# Mutations at the Binder Interface of a Cobalamin Biosynthesis Protein

The target is a cobalamin biosynthesis protein from Neokomagataea, possibly one domain of it.

Target sequence: MKEGHYVAGLGARPGVGADDIVALLRAVLPAGVSRLAVPVFRLGEIGILHAAEALGLEIAWIAAEALAERQKDCMSHSARAQAAVGFSSVAEGCALVGAGVGSTIVVPKQVGRNVTCAVAVSGGD

Starting binder, a 66-residue minibinder: PNPESKEERIRQKIREFEKKLRRIIKFYERKKKRGKMTPDVKEEFLTALRELIKQFLREILDIILS

The structures and binding effects reported here all come from computed predictions; none has been measured.

## Arg23→Ile, Phe27→Leu, Ala48→Val, Glu51→Ile

The starting design is the first baseline. On binder helix 1, the Arg23 side chain hydrogen-bonds to the backbone of target Gly44 and packs on target Ile46, while Phe27 packs on target Leu49, Glu53 and Ile59. On binder helix 2, Ala48 lies against target Trp61 and Glu51 against target Val40. This variant changes all four residues.

With these four mutations, the binder is expected to bind far less tightly, and the baseline stays as it was. The model finds no reliable placement for the variant, so its new contacts cannot be read. One likely contributor is Ile23, whose hydrocarbon side chain cannot replace arginine's hydrogen bond, but the four effects cannot be separated.

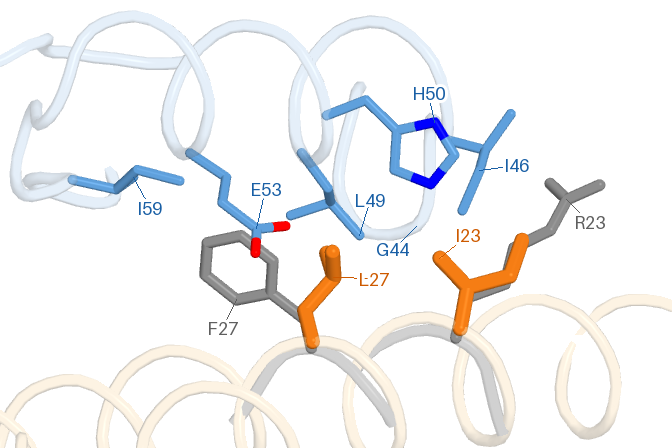
Close-up of Arg23→Ile and Phe27→Leu, with the variant laid onto the earlier design's pose, old side chains gray, new ones orange, and target residues Gly44, Ile46, Leu49, His50, Glu53 and Ile59 blue. Here and below, any dashes link polar atoms that lie close in one sampled model; some don't hold up in repeat predictions, and the text doesn't count them.

## Lys20→Arg

Lys20, on binder helix 1, packs on target Gly44. The mutation exchanges one positively charged side chain for another, larger one.

Under Lys20→Arg, the predicted affinity of this binder moves downward, and the baseline is kept. Arg20 still packs on target Gly44, and no other contact changes. The contacts therefore do not explain the loss.

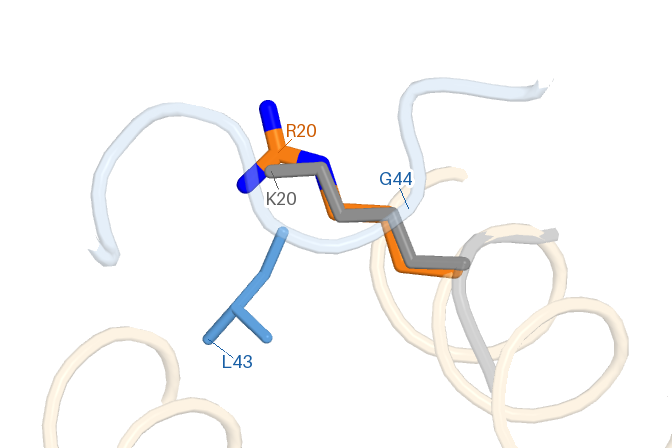
Close-up of Lys20→Arg with target residues Leu43 and Gly44.

## Tyr28→Arg, Arg34→Lys, Glu51→Ile

Binder Tyr28 hydrogen-bonds to target Trp61. Arg34, also on helix 1, has no steady target contact, and Glu51 on helix 2 packs on target Val40. The three are mutated together.

Per the model, this combination probably lowers affinity for the target by a large margin, and the baseline does not change. Again the predicted complex is too uncertain to yield contacts. Replacing the aromatic Tyr28 with a charged, flexible arginine may contribute, though the test does not isolate it.

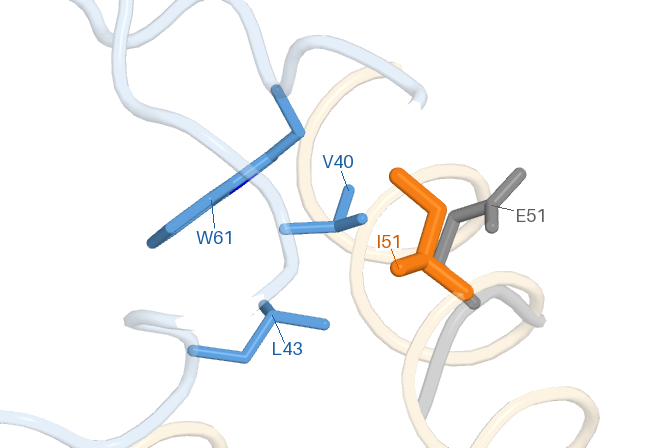
Close-up of Glu51→Ile, with the variant laid onto the earlier design's pose, and target residues Val40, Leu43 and Trp61.

## Phe27→Ile, Tyr28→Leu, Glu44→Leu, Gln55→Phe

Two of these mutations fall on helix 1: Phe27, packed on target Leu49, Glu53 and Ile59, and Tyr28, hydrogen-bonded to target Trp61. The other two fall on helix 2, where Glu44 makes only marginal contact with target Ile59 and Trp61, and the Gln55 side chain hydrogen-bonds to the backbone of target Val40.

Introducing these mutations into the binder sharply decreases its predicted affinity for the target, so the baseline is retained. No dependable pose emerges. The set removes two aromatic rings from helix 1 and several polar groups, a plausible reason for the loss, but no single change can be blamed.

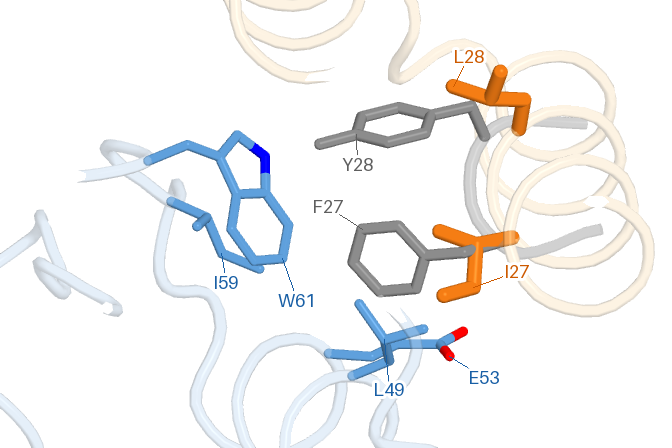
Close-up of Phe27→Ile and Tyr28→Leu, with the variant laid onto the earlier design's pose, and target residues Leu49, Glu53, Ile59 and Trp61.

## Phe27→Tyr

This variant changes Phe27 alone. The phenylalanine packs on target Leu49, Glu53 and Ile59; tyrosine keeps the aromatic ring and adds a hydroxyl group.

What the Phe27→Tyr variant does to predicted binding, relative to the running best, is improve it greatly. It becomes the new baseline. Tyr27 packs on the same three target residues, and binder Lys31 gains a salt bridge with target Glu58. Tyrosine's added polarity may suit a site that includes both hydrophobic residues and Glu53, although the contacts at position 27 itself show no difference.

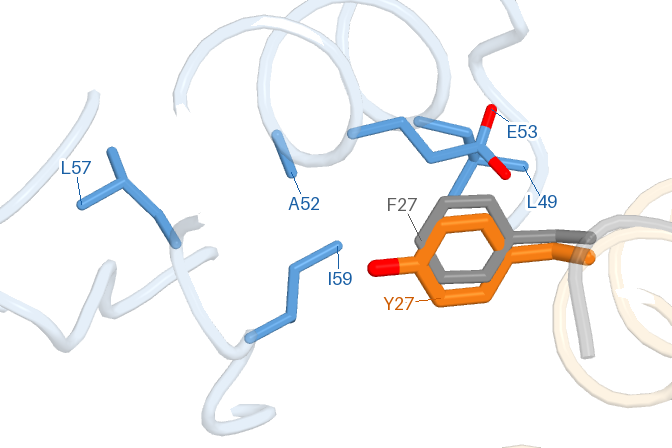
Close-up of Phe27→Tyr with target residues Leu49, Ala52, Glu53, Leu57 and Ile59.

## Lys20→His, Arg23→Glu, Thr47→Tyr, Leu52→Gln

In the current baseline, Lys20 packs on target Gly44, and Arg23 hydrogen-bonds to that residue's backbone while packing on target Ile46. On helix 2, Thr47 only grazes target Trp61, and Leu52 packs on target Leu43. All four residues change.

With this set of mutations, the binder is expected to bind much less tightly, and the Tyr27 design remains the baseline. Several contacts are in fact gained: His20 hydrogen-bonds to the Gly44 backbone, Glu23 hydrogen-bonds to target His50, and Tyr47 packs on target Val40 and Trp61. Against that, Gln52 keeps only slight contact with target Leu43 and Gly44, and binder Ile24 no longer packs on target Leu49 or Trp61. The weakened hydrophobic packing probably outweighs the new polar contacts.

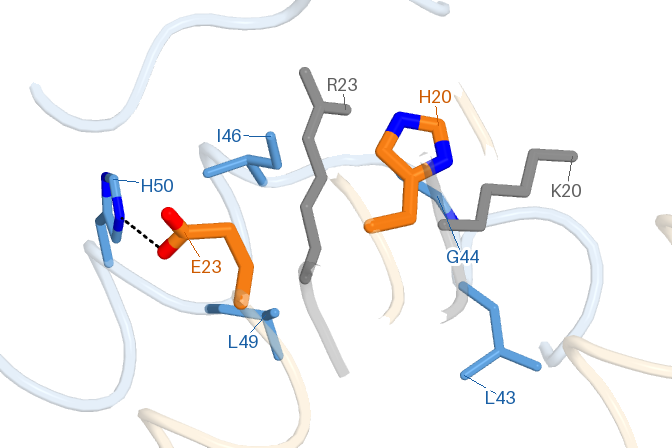
Close-up of Arg23→Glu and Lys20→His with target residues Leu43, Gly44, Ile46, Leu49 and His50.

## Arg23→Thr

Here Arg23 is changed alone, from a long charged side chain to a short polar one. The arginine hydrogen-bonds to the target Gly44 backbone and packs on target Ile46.

Under Arg23→Thr, the predicted affinity of this binder moves downward, and the baseline is unchanged. Thr23 packs on target Gly44 but loses both the hydrogen bond and the Ile46 contact. Elsewhere, Ile24 loses target Leu49, Tyr27 loses target Glu53, and the salt bridge between binder Lys31 and target Glu58 disappears. Binder Glu44 gains packing on target Ile59 and a hydrogen bond to its backbone. Threonine is probably too short to replace what arginine provides.

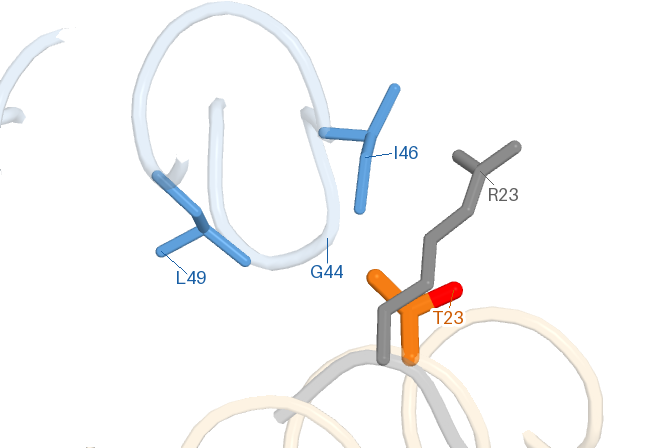
Close-up of Arg23→Thr with target residues Gly44, Ile46 and Leu49.

## Ala48→Leu

Ala48, on binder helix 2, packs on target Trp61. The mutation puts a much bulkier hydrophobic side chain in its place.

Per the model, Ala48→Leu probably lowers affinity for the target substantially, and the baseline stands. The predicted pose is no longer trustworthy, so the fate of the Trp61 contact is unknown. Leucine may simply be too large for the space alanine occupies.

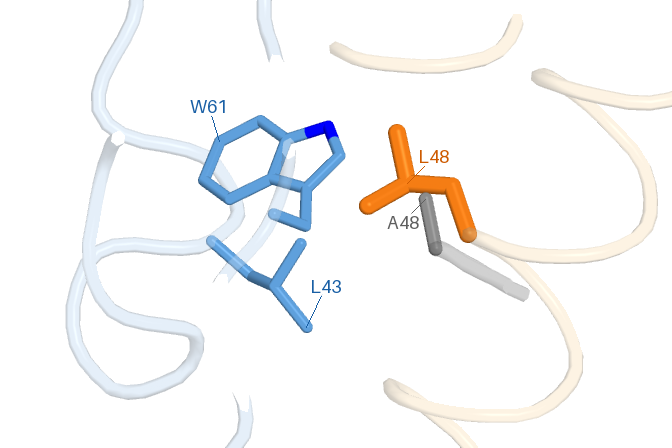
Close-up of Ala48→Leu with target residues Leu43 and Trp61.

## Arg23→Asn, Asp40→Arg, Glu59→Asp

Arg23 again starts from its hydrogen bond to the target Gly44 backbone and its packing on target Ile46. Asp40 and Glu59, both on binder helix 2, have no steady target contact. The three mutations are made together.

Introducing them into the binder increases its predicted affinity for the target, and this variant becomes the baseline. Asn23 keeps the backbone hydrogen bond and packs on both Gly44 and Ile46. Arg40 forms a salt bridge with target Glu58, despite sitting near the like-charged target Arg35, while binder Lys31 gives up its own bridge to Glu58. Val41 now packs on Glu58, and Asp59 remains without contact. The new charge pairing at position 40 may help, but the gain belongs to the set.

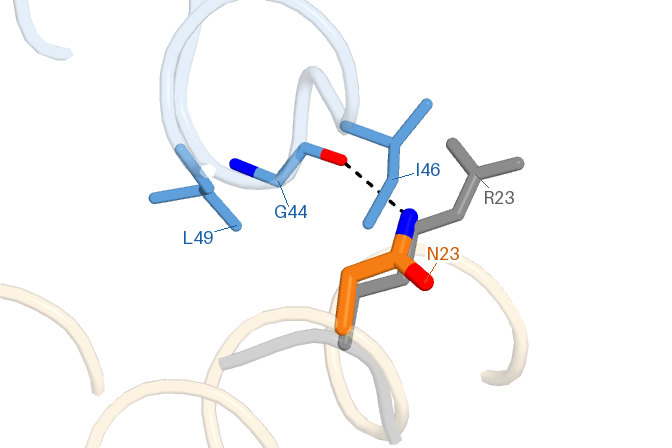
Close-up of Arg23→Asn with target residues Gly44, Ile46 and Leu49.

## Ile24→Val, Glu44→Val, Leu52→Phe

In the new baseline, Ile24 packs on target Gly44, Leu49 and Trp61. Glu44 forms a salt bridge with target Arg35, packs on target Ala60 and hydrogen-bonds to the backbone of target Trp61. Leu52 packs on target Leu43. Each is replaced by another hydrophobic residue or, at position 44, loses its charge.

What this triple variant does to predicted binding, relative to the running best, is reduce it severely; the baseline is not replaced. Val24 packs only on target Leu43, Val44 has just faint contact with target Ile59 and Trp61, and Phe52 still packs on Leu43. Lys20 gains a salt bridge with target Glu45 and Glu51 packs on target Ala63, but Val41 loses target Glu58. The uncharged Val44 cannot pair with Arg35, which is one likely part of the loss.

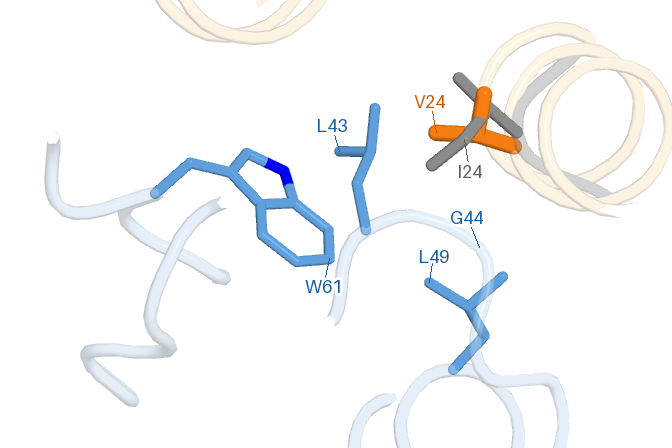
Close-up of Ile24→Val with target residues Leu43, Gly44, Leu49 and Trp61.

## Lys20→Tyr, Tyr27→Leu, Thr38→Lys, Glu44→Val

Lys20 packs on target Gly44, and Tyr27 on target Leu49, Glu53 and Ile59. Thr38, in the binder's loop, lies at the edge of contact with target Glu58. Glu44 holds its salt bridge with target Arg35 and its contacts with Ala60 and Trp61.

With these four mutations, the binder is expected to bind far less tightly, and the baseline carries on unchanged. The model gives no pose worth interpreting. Losing the aromatic ring at position 27 and the negative charge at position 44 may both matter, but their shares are unknown.

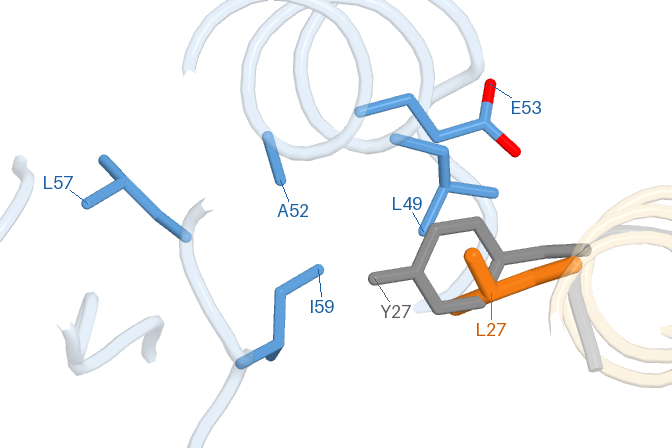
Close-up of Tyr27→Leu, with the variant laid onto the earlier design's pose, and target residues Leu49, Ala52, Glu53, Leu57 and Ile59.

## Arg22→Lys

Arg22 is on binder helix 1 but has no steady contact with the target. Lysine preserves its positive charge.

Under Arg22→Lys, the predicted affinity of this binder hardly moves, and the baseline is kept. Lys22 also lacks a steady target contact. A like-charged swap away from the interface would be expected to matter little.

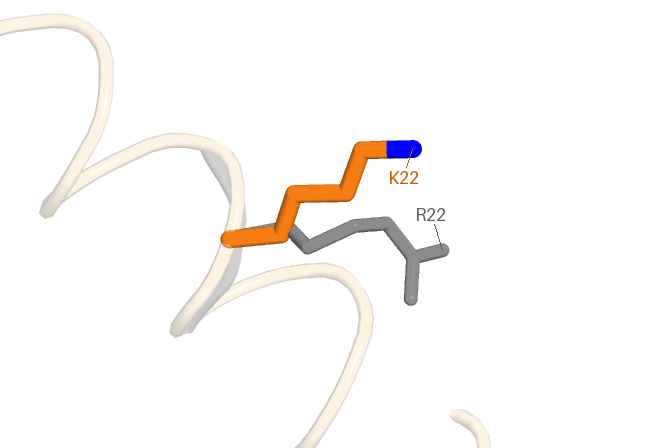
Close-up of Arg22→Lys, with no target residue close enough to be drawn.

## Lys20→Arg, Lys31→Leu, Lys36→Leu, Glu44→Asp

Lys20 packs on target Gly44, Lys31 has only a marginal contact with target Leu57, and Lys36, in the loop, has none. Glu44 forms a salt bridge with target Arg35, packs on target Ala60 and hydrogen-bonds to the Trp61 backbone. Lys20→Arg returns here in a different background and in company.

Per the model, this combination probably boosts affinity for the target, and it becomes the baseline. Arg20 keeps the Gly44 contact, while Leu31 and Leu36 have no steady target contact. Asp44 retains the Arg35 salt bridge but loses the other two contacts and sits near the like-charged target Glu58. Ile24 gains packing on target Leu43, and Arg40 on Arg35. Keeping a negative charge opposite Arg35 is probably favorable, but the contacts do not show which mutation brings the improvement.

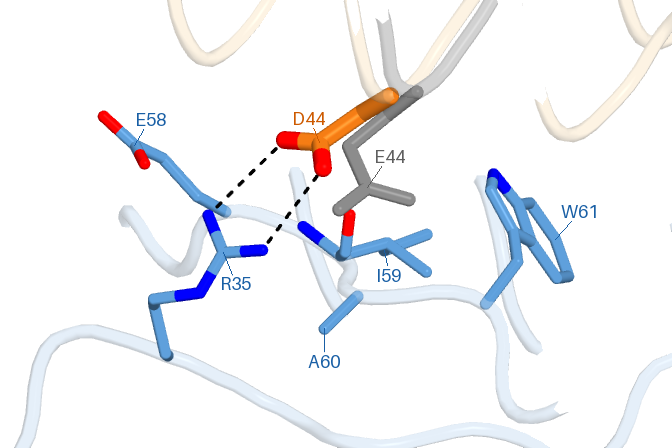
Close-up of Glu44→Asp with target residues Arg35, Glu58, Ile59, Ala60 and Trp61.

## Tyr27→Arg, Arg30→Ile, Leu52→Val

Tyr27 packs on target Leu49, Glu53 and Ile59; Arg30, also on helix 1, forms a salt bridge with target Glu53; and Leu52 on helix 2 packs on target Leu43. All three are mutated.

Introducing these changes into the binder greatly decreases its predicted affinity for the target, leaving the baseline in place. The variant's pose is too uncertain to describe. Ile30 has no charge to pair with Glu53, a probable contributor among three inseparable changes.

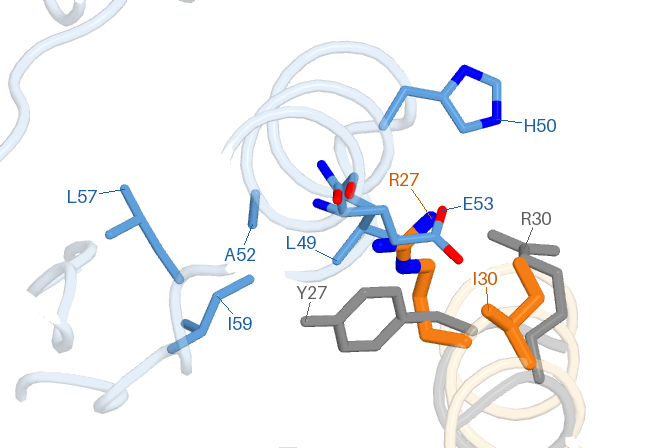
Close-up of Tyr27→Arg and Arg30→Ile, with the variant laid onto the earlier design's pose, and target residues Leu49, His50, Ala52, Glu53, Leu57 and Ile59.

## Arg22→Lys, Gln55→Gly, Leu57→Met

None of these three residues has a steady target contact in the current baseline. That includes Gln55, whose hydrogen bond to target Val40 in the starting design is no longer present.

What this variant does to predicted binding, relative to the running best, is essentially nothing, and the baseline is retained. The new residues also lack steady target contacts; the only gain is Arg20 packing on target Leu43. The result fits positions that lie outside the working interface.

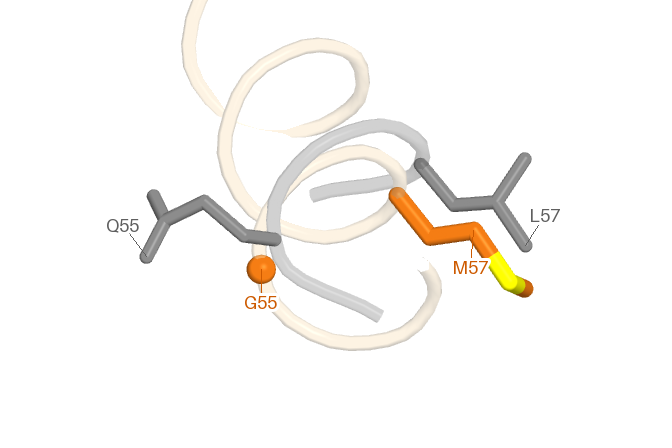
Close-up of Gln55→Gly and Leu57→Met, with no target residue close enough to be drawn.

## Asn23→Glu, Tyr28→Leu, Arg34→Gln, Arg40→His

Asn23 hydrogen-bonds to the target Gly44 backbone and packs on Gly44 and Ile46. Tyr28 hydrogen-bonds to target Trp61, Arg34 barely reaches target Glu53, and Arg40 forms a salt bridge with target Glu58 while packing on target Arg35.

With these four mutations, the binder is expected to bind far less tightly, and the baseline remains. No confident arrangement is predicted. Leu28 cannot form a side-chain hydrogen bond to Trp61, which may account for part of the loss.

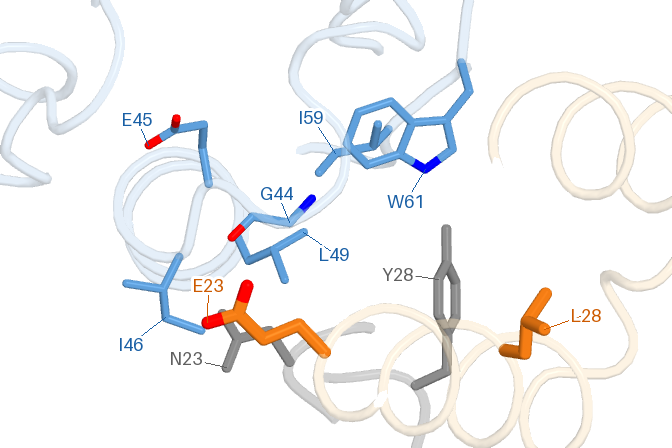
Close-up of Asn23→Glu and Tyr28→Leu with target residues Gly44, Glu45, Ile46, Leu49, Ile59 and Trp61.

## The Best Design

The best design is the variant that introduces Arg20, Leu31, Leu36 and Asp44 on top of Tyr27, Asn23, Arg40 and Asp59. Its predicted binding is far better than that of the starting design.

Final sequence: PNPESKEERIRQKIREFEKRLRNIIKYYERLKKRGLMTPRVKEDFLTALRELIKQFLRDILDIILS

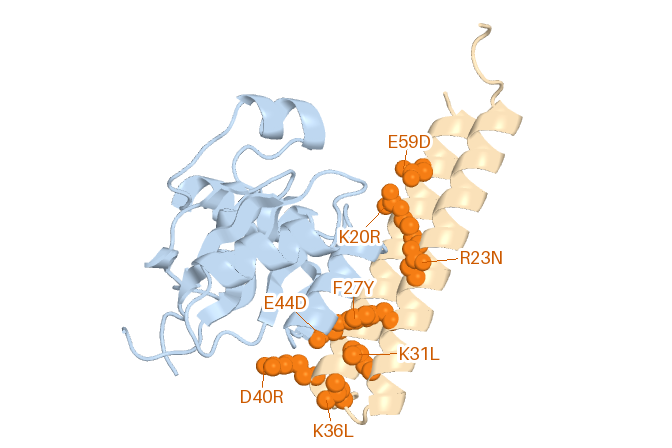
The whole final complex, with the target pale blue, the binder pale orange, and the side chains that differ from the start shown as orange spheres.

## What This Target Wants from a Binder

The predictions favor an aromatic residue at position 27, packed on target Leu49, Glu53 and Ile59. Tyrosine over phenylalanine is the clearest gain, since it is tested alone. Leucine, isoleucine and arginine there appear only in failing combinations. Tyrosine is also the safer choice at position 28, near target Trp61, although its replacements are never tested singly.

Position 23 favors a side chain that reaches the target Gly44 backbone and also packs on Ile46. Arginine and asparagine do both; threonine, tested alone, does neither and is predicted to be worse. Position 48 calls for a small residue against Trp61: leucine alone is strongly unfavorable, and valine fails within a group.

Charges should complement the target. The models favor an acid at position 44 opposite Arg35, and the best design pairs Arg30 with Glu53 and Arg40 with Glu58. The support is indirect, because these positions are changed only in combinations. Likewise, Ile24 and Leu52 are best kept as hydrophobic contacts near target Leu43, with the caveat that even hydrophobic replacements occur in failing groups. Glu51 is also best left alone, as isoleucine there appears only in failing sets.

Position 20 depends on context or company: arginine is worse alone in the starting design but present in a later improvement. Position 22 tolerates lysine, and positions 55 and 57 tolerate glycine and methionine together in the late design. What the predictions advise against is bulk at position 48, loss of the aromatic ring at 27, and removing several interface contacts at once.